The site on this Streptomycetaceae peptidase posed a problem of mixed chemistry. Positively charged lysines and arginines lay among leucine, valine and proline, so an antibody had to cover nonpolar surface without stranding charges away from water or a partner.

Target: MSEAAETAETAETAEAGGISASRVYYTTSEKTTKVRSGPSTSHRLVRTLPKHSAVNIGCQCDGEKVSGPYGTSKIWDRIAPGQYIPDAYVHTGSDGYVAPRC

Starting antibody Fv: VH: QVQLQESGPGLVKPSETLSLTCTVSGFSVSDYDLHWVRQAPGKGLEWLGVITEEEETAYNTPFTSRLTISVDTSKNQFSLKLSSVTAADTAVYYCARADDDVIAHWGQGTLVTVSS VL: EIVLTQSPDFQSVTPKEKVTITCRASQSIFRNLHWYQQKPDQSPKLLIKHASTLQSGIPSRFSGSGSGTDFTLTINSLEAEDAATYYCQQDLSFPATFGQGTKLEIK

Folding the sequences together gives this model.
Amino acid sequence: MSEAAETAETAETAEAGGISASRVYYTTSEKTTKVRSGPSTSHRLVRTLPKHSAVNIGCQCDGEKVSGPYGTSKIWDRIAPGQYIPDAYVHTGSDGYVAPRC
Amino acid sequence: QVQLQESGPGLVKPSETLSLTCTVSGFSVSDYDLHWVRQAPGKGLEWLGVITEEEETAYNTPFTSRLTISVDTSKNQFSLKLSSVTAADTAVYYCARADDDVIAHWGQGTLVTVSS
Amino acid sequence: EIVLTQSPDFQSVTPKEKVTITCRASQSIFRNLHWYQQKPDQSPKLLIKHASTLQSGIPSRFSGSGSGTDFTLTINSLEAEDAATYYCQQDLSFPATFGQGTKLEIK
């Protein structure tokens, strides 16, 4: 399991309780999600997350506009220090921000 | 059936560019992350780099100035170029495909010797 | 760069014995550790992914365990065809790295 798997406990707990206040989200099942050191595909490629990875979103910021399985968005999710993924690859149930701004 | 096959010159002169092509079948190069790994004779495995399905690259630190990995979707191939080679670059070179995040399918390998 | 150190470097073993190989990471890699088998003049073959998940088609005598910094590959009841060099590999972050290898020979 990737580094994002450290947050799977939160997702499991939230789903078991039926509470939508969980801060765990899932990346797309269609393809892997590439993690960047900043909010663009020009930042260093840090690692690859498996399809349908559980992530926590610590904060969100504007960056490069990316088209992905959940649409086109300028929003990038920080999932760990120095680790950003495009929100277009994350199922949040919202087109907007779901976490504090970075 | 997933297959990968390395091809290219087996002998390269010092200071020149080592150029290899991986021809694949059973999948499209545009759908998977693709890696190059090498192994000097009698030594261990050394990761060289990856090109993602989005055609973005990461290279191992010693190679960042000399290594280029690229893909040719129309030929269903991806390639490695390593410039300014020395005898230390003599190795068996493998191309490989990831399943999800994990390197899982390997070519047979091709020996490249760097010698005058 | 994350360094993986395997132990032992070399082991001569008798068929039917239980064999363990360890891999230690220089920092926590959680479960981002994979094991490969390489027979002479052959390509590496994936055995175990994500520390403990057996790759499809690999015999059940192979198993993996561990998380964080300490990982173990176990061969329960060694067979002659298991004579090979074994590598651990991490991909928590690029550059991906391999351990130096553990060579198993049959007595």

All structures and binding effects here came from computation, not from experiment. H: and L: mark the antibody's heavy and light chains, unprefixed residues belong to the target, and numbering runs sequentially along each chain. Each mutant was compared with its parent, the best design up to that point.

## Mutant 1: H:Glu54

With tyrosine in place of H:Glu54, in CDR-H2, predicted affinity fell sharply. The glutamate had formed a salt bridge with Lys34, which a neutral ring cannot reproduce. The mutant had no reliable pose, so lost charge and added bulk were only plausible causes. The parent was kept.

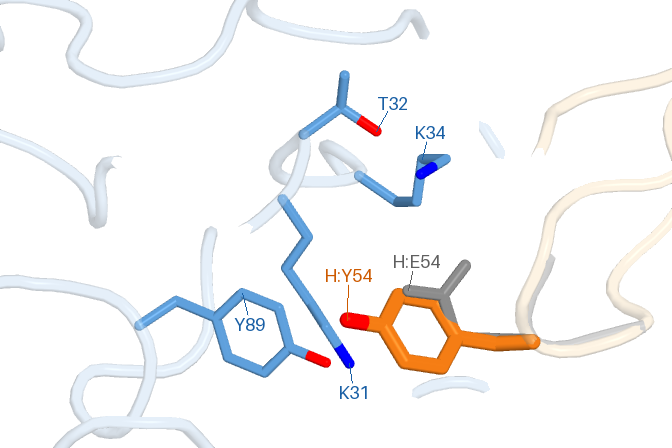
Tyrosine (orange) in place of H:Glu54 (gray), overlaid on the parent's pose, with target residues Lys31, Thr32, Lys34 and Tyr89 in blue. Each close-up shows one of several predicted models, with close polar atoms joined by dashes; only those that persist from model to model count as bonds in the text.

## Mutant 2: H:Asp100 and L:His50

Valine in place of H:Asp100, with tryptophan in place of L:His50, was predicted to bind far worse, and both edits were dropped. The CDR-H3 aspartate had rested against Pro50 and hydrogen-bonded to the Lys51 backbone, while the CDR-L2 histidine had no consistent contact. The new pose was uncertain, and neither edit could be blamed alone.

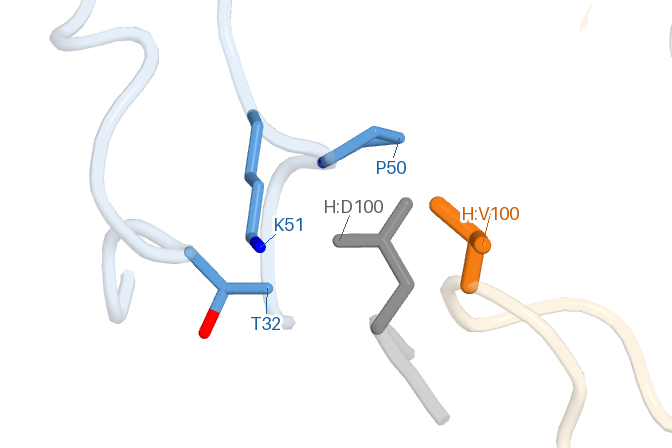
Valine in place of H:Asp100, with Thr32, Pro50 and Lys51.

## Mutant 3: H:Asp100

Tyrosine in place of H:Asp100 made the antibody less likely to bind, by the model. A large ring may have fitted poorly where the short acid met Pro50 and the Lys51 backbone, though no dependable structure showed this. The aspartate stayed.

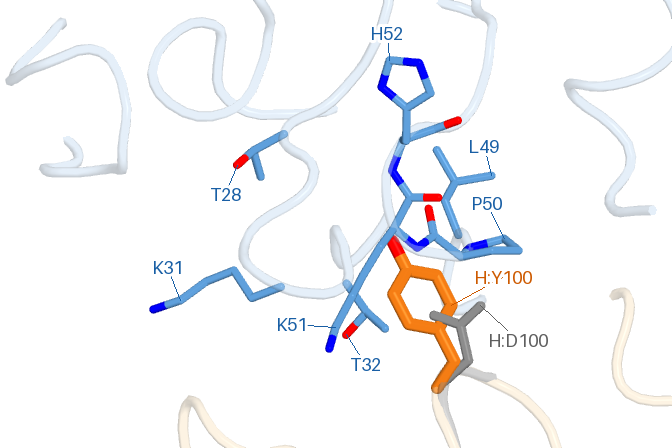
Tyrosine in place of H:Asp100, overlaid on the parent's pose near Thr32, Pro50 and Lys51.

## Mutant 4: H:Glu53

Isoleucine in place of H:Glu53, in CDR-H2, lowered predicted affinity greatly and was discarded. This glutamate had also paired with Lys34, and hydrocarbon offers a lysine neither charge nor hydrogen bonds. This parent may have depended on that pairing, but the mutant could not be placed with confidence.

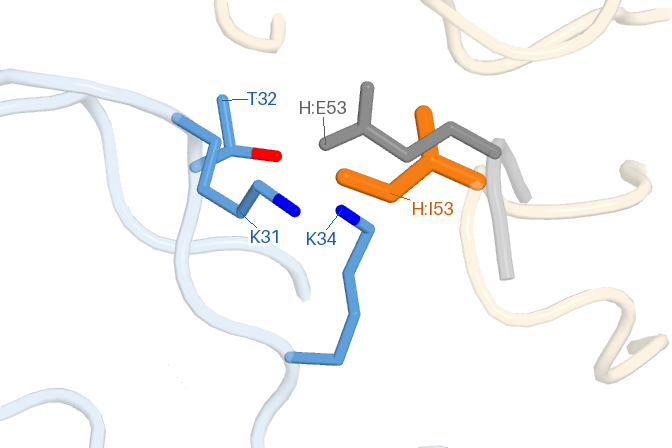
Isoleucine in place of H:Glu53, overlaid on the parent's pose near Lys31, Thr32 and Lys34.

## Mutant 5: H:Asp33 and L:Phe94

A mutant with tryptophan in place of H:Asp33 and tyrosine in place of L:Phe94 was far less likely to bind, by the model. The CDR-H1 aspartate had made a salt bridge to Lys34 and a hydrogen bond to Thr48. The CDR-L3 phenylalanine had covered Leu45, Val46 and Arg47, pairing its backbone with that of Val46. One edit traded charge for bulk and the other added a hydroxyl near nonpolar surface, but their effects were inseparable and the pose unresolved. Neither was retained.

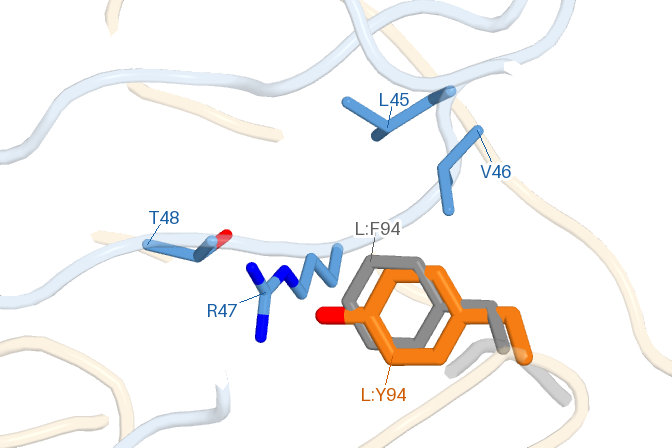
Tyrosine in place of L:Phe94, overlaid on the parent's pose near Leu45, Val46, Arg47 and Thr48.

## Mutant 6: H:Asp100

With threonine in place of H:Asp100, the antibody was predicted to bind much worse, so the parent stood. No trustworthy pose emerged. Threonine is polar and close to aspartate in size, which suggested that the spot beside Pro50 and Lys51 favored the carboxylate's charge or shape.

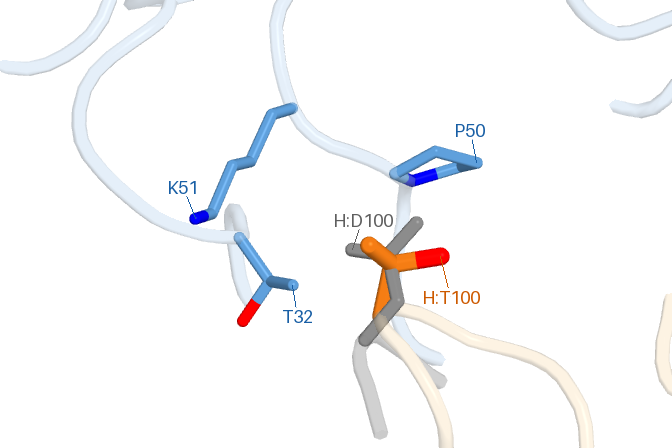
Threonine in place of H:Asp100, with Thr32, Pro50 and Lys51.

## Mutant 7: H:Glu53

Leucine in place of H:Glu53 brought a steep fall in predicted affinity and was set aside. The pose was again uncertain. Leucine and isoleucine branch differently yet fared alike, pointing to the missing salt bridge with Lys34, at least in this parent.

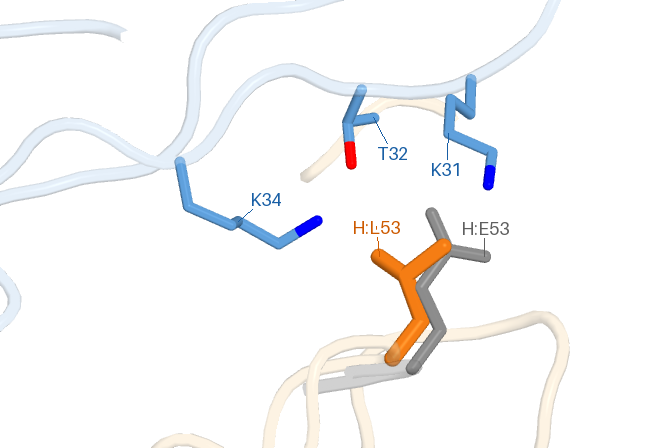
Leucine in place of H:Glu53, overlaid on the parent's pose near Lys31, Thr32 and Lys34.

## Mutant 8: H:Glu54

With aspartate in place of H:Glu54, predicted affinity rose, and this mutant became the parent. The acid, shorter by one methylene, kept its salt bridge to Lys34 as the antibody shifted. H:Asp33 and H:Glu53 lost their bridges to that lysine, while H:Glu56 gained one and moved its packing from Arg36 to Leu45. L:Leu92 added a backbone hydrogen bond to Gln83. The benefit may have come from this rearrangement or from aspartate's lower flexibility.

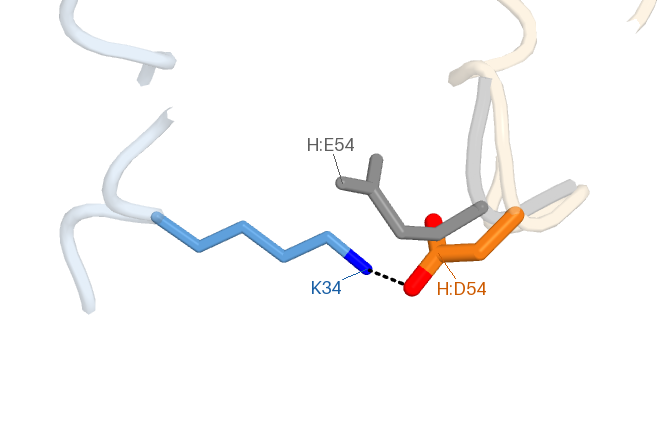
Aspartate in place of H:Glu54 beside Lys34, with the earlier antibody overlaid on the new pose.

## Mutant 9: H:Asp101

Phenylalanine in place of H:Asp101, in CDR-H3, was predicted to bind far worse and was not kept. The aspartate had nestled against Thr48, Leu49 and Pro50, hydrogen-bonding to Thr48 and the Leu49 backbone. A phenyl ring needs more room and cannot make such bonds, a reasonable explanation although the model settled on no clear pose.

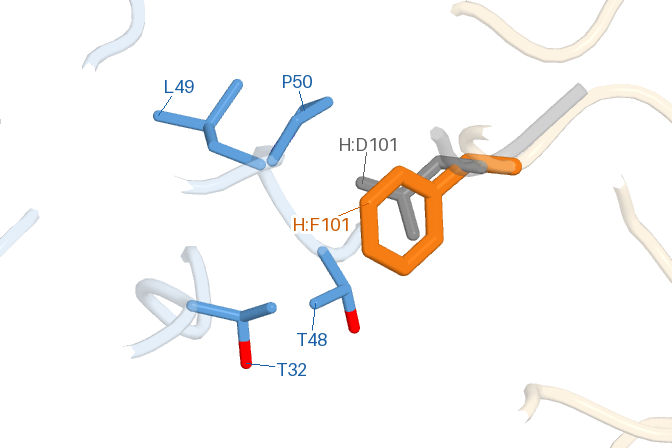
Phenylalanine in place of H:Asp101, with Thr32, Thr48, Leu49 and Pro50.

## Mutant 10: L:Leu92

Phenylalanine in place of L:Leu92, in CDR-L3, made the antibody far more likely to bind, by the model. Leucine had offered only a backbone hydrogen bond to Gln83. In a shifted pose, phenylalanine lay against Arg47, Ala80 and Gln83, with backbone hydrogen bonds to both Arg47 and Gln83. Its flat ring probably suited the alanine methyl and the planar groups of arginine and glutamine. The edit was carried forward.

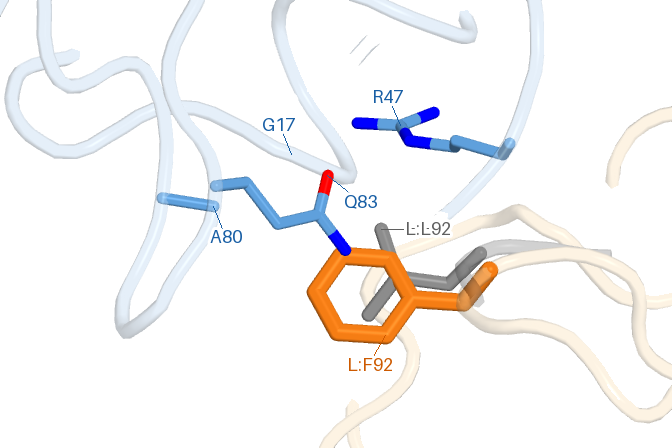
Phenylalanine in place of L:Leu92, with Gly17, Arg47, Ala80 and Gln83.

## Mutant 11: L:Phe30

Leucine in place of L:Phe30, in CDR-L1, left predicted affinity about level. The ring had only grazed Glu15, and after a shift in pose the leucine leaned on Gly18. One peripheral contact seemed about as useful as the other, and the parent remained.

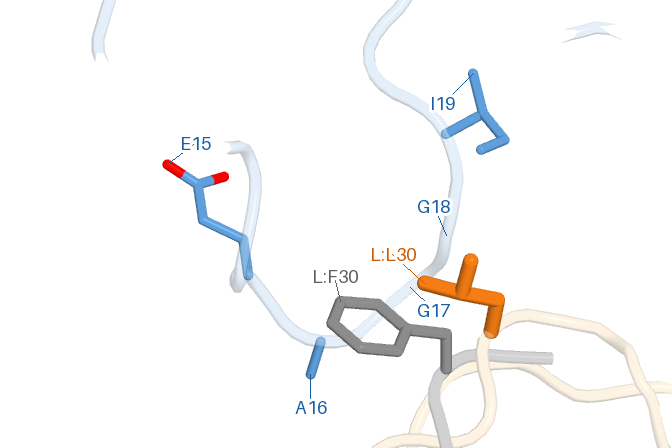
Leucine in place of L:Phe30, with the stretch from Glu15 to Ile19.

## Mutant 12: L:Phe30 and L:Asp91

Glutamine in place of L:Phe30, together with threonine in place of L:Asp91, was predicted to bind better and gave the new parent. The glutamine exchanged a faint contact with Glu15 for faint ones with Arg47, Ile79 and Ala80. The CDR-L3 threonine merely brushed Arg47, as the aspartate had.

Clearer changes lay in the heavy chain as the pose moved. H:Glu53 gave up a hydrogen bond to Thr32 and regained its salt bridge with Lys34, which H:Glu56 released. H:Asp100 gained packing against Thr32 and a salt bridge to Lys51. The benefit may therefore have been indirect, and neither edit could be credited alone.

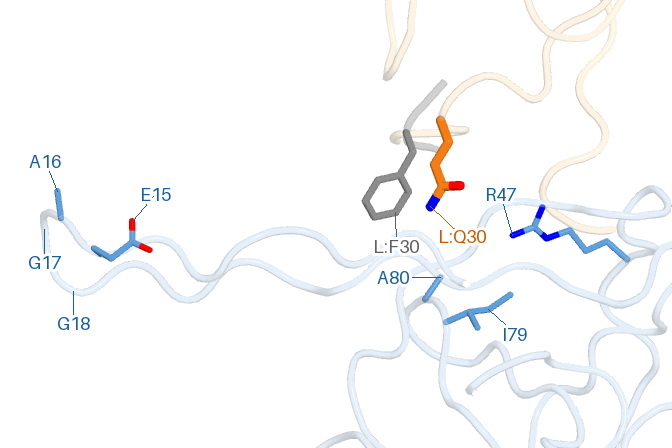
Glutamine in place of L:Phe30, with Glu15, Arg47, Ile79 and Ala80.

## Mutant 13: H:Asp33 and L:Thr91

With isoleucine in place of H:Asp33 and serine in place of L:Thr91, the antibody was predicted to bind about as well as before. Isoleucine replaced a hydrogen bond to Thr48 with packing, and serine stayed in glancing contact with Arg47. H:Glu56 took over the Lys34 bridge from H:Glu53, and H:Asp100 lost its Thr32 contact and Lys51 bridge. Having both a hydroxyl and a methyl, Thr48 could perhaps accept either kind of neighbor. Neither edit was adopted.

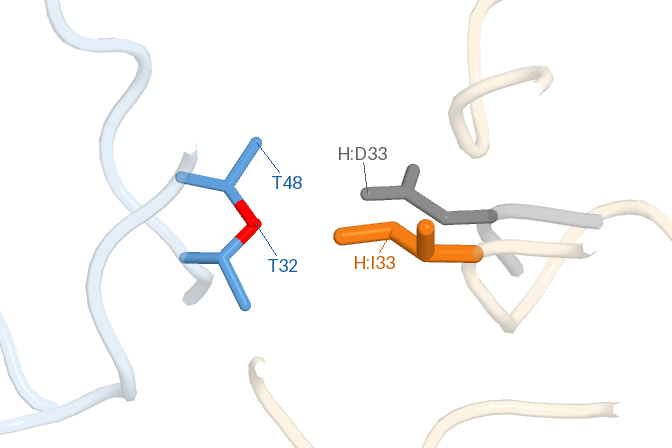
Isoleucine in place of H:Asp33, with Thr32 and Thr48.

## Mutant 14: L:Phe92 and L:Phe94

Leucine in place of L:Phe92 and isoleucine in place of L:Phe94 sent predicted affinity far down. Leucine lost the ring's packing and both backbone hydrogen bonds, only skimming Val46, Arg47 and Gln83. Isoleucine held Leu45 and Val46, including the backbone bond, but let go of Arg47.

The pose shifted, separating H:Asp54 from Lys34 and H:Glu56 from Leu45. A salt bridge from H:Asp33 to Lys34 and a hydrogen bond from L:Asn32 to Arg47 apparently did not compensate. Mutant 10 suggested that losing L:Phe92 could explain much of the fall, leaving the other edit's share unknown. Both rings stayed.

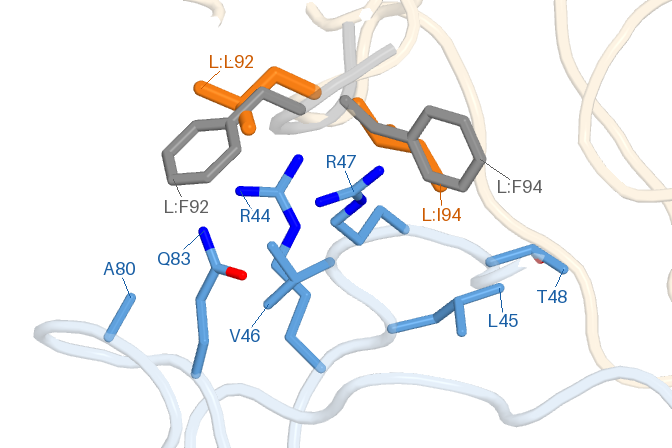
Leucine in place of L:Phe92 and isoleucine in place of L:Phe94, with Leu45, Val46, Arg47, Ala80 and Gln83.

## Mutant 15: H:Glu53 and L:Gln30

Tryptophan in place of H:Glu53, with phenylalanine in place of L:Gln30, left the antibody about as likely to bind, by the model. Tryptophan lost the Lys34 salt bridge and just reached Thr32, while phenylalanine kept none of glutamine's light contacts. H:Asp33 also lost its hydrogen bond to Thr48. However, H:Glu56 picked up Lys34, which may explain why removing H:Glu53 was tolerated here, unlike in the starting design. The parent was retained.

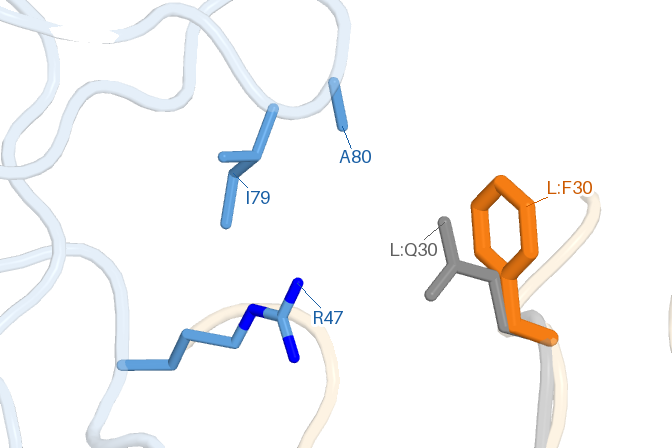
Phenylalanine in place of L:Gln30, with Arg47, Ile79 and Ala80.

## Mutant 16: L:His50

Isoleucine in place of L:His50 made little difference to predicted affinity and was not taken up. The histidine had been at the fringe of Pro50, and isoleucine found no lasting partner. Lys34 again passed from H:Glu53 to H:Glu56, and H:Asp100 lost its Thr32 packing and Lys51 bridge, suggesting that those particular contacts were dispensable.

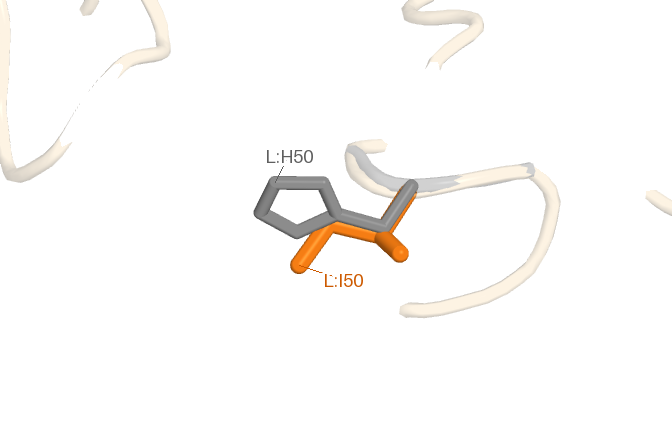
Isoleucine in place of L:His50, with the parent overlaid on the new pose and no target residue near enough to show.

## What the target favored

Mutant 12 was the best design overall and was predicted to bind far better than the start, with a confidently modelled interface. It carried aspartate in place of H:Glu54, glutamine in place of L:Phe30, threonine in place of L:Asp91 and phenylalanine in place of L:Leu92.

Final antibody Fv: VH: QVQLQESGPGLVKPSETLSLTCTVSGFSVSDYDLHWVRQAPGKGLEWLGVITEDEETAYNTPFTSRLTISVDTSKNQFSLKLSSVTAADTAVYYCARADDDVIAHWGQGTLVTVSS VL: EIVLTQSPDFQSVTPKEKVTITCRASQSIQRNLHWYQQKPDQSPKLLIKHASTLQSGIPSRFSGSGSGTDFTLTINSLEAEDAATYYCQQTFSFPATFGQGTKLEIK

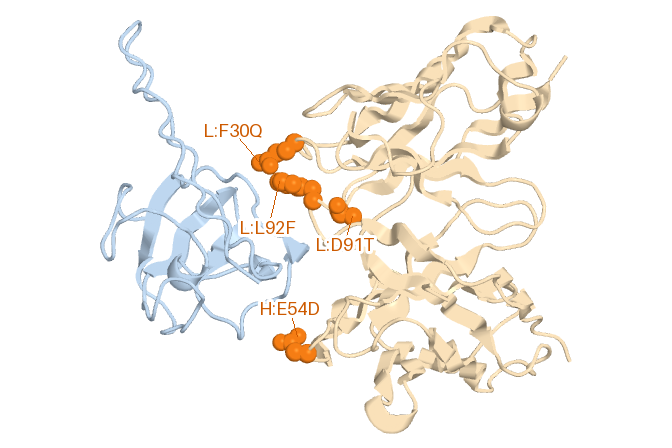
The final complex, with the target pale blue, the antibody pale orange and the side chains that differ from the start as orange spheres.

The predictions favored acids on the heavy chain and aromatic rings on the light chain. In CDR-H2, H:Glu53 and H:Asp54 met Lys34 while H:Glu56 met Arg36. Aspartate was preferred to glutamate at H:54, and the lysine's other partners could vary. In CDR-H3, the short acids H:Asp100 and H:Asp101 fitted the stretch from Thr48 to Lys51. In CDR-L3, L:Phe92 against Arg47, Ala80 and Gln83 gave the largest predicted gain from a single edit. L:Phe94 covered Leu45 through Arg47, though it was never varied alone.

The predictions argued against neutral replacements at H:54, H:100 and H:101, and against leucine at L:92. Removing the acid at H:53 was costly at the start and tolerated only in a later double mutant, where two other acids held Lys34. Positions L:30 and L:50, at the rim, allowed more freedom.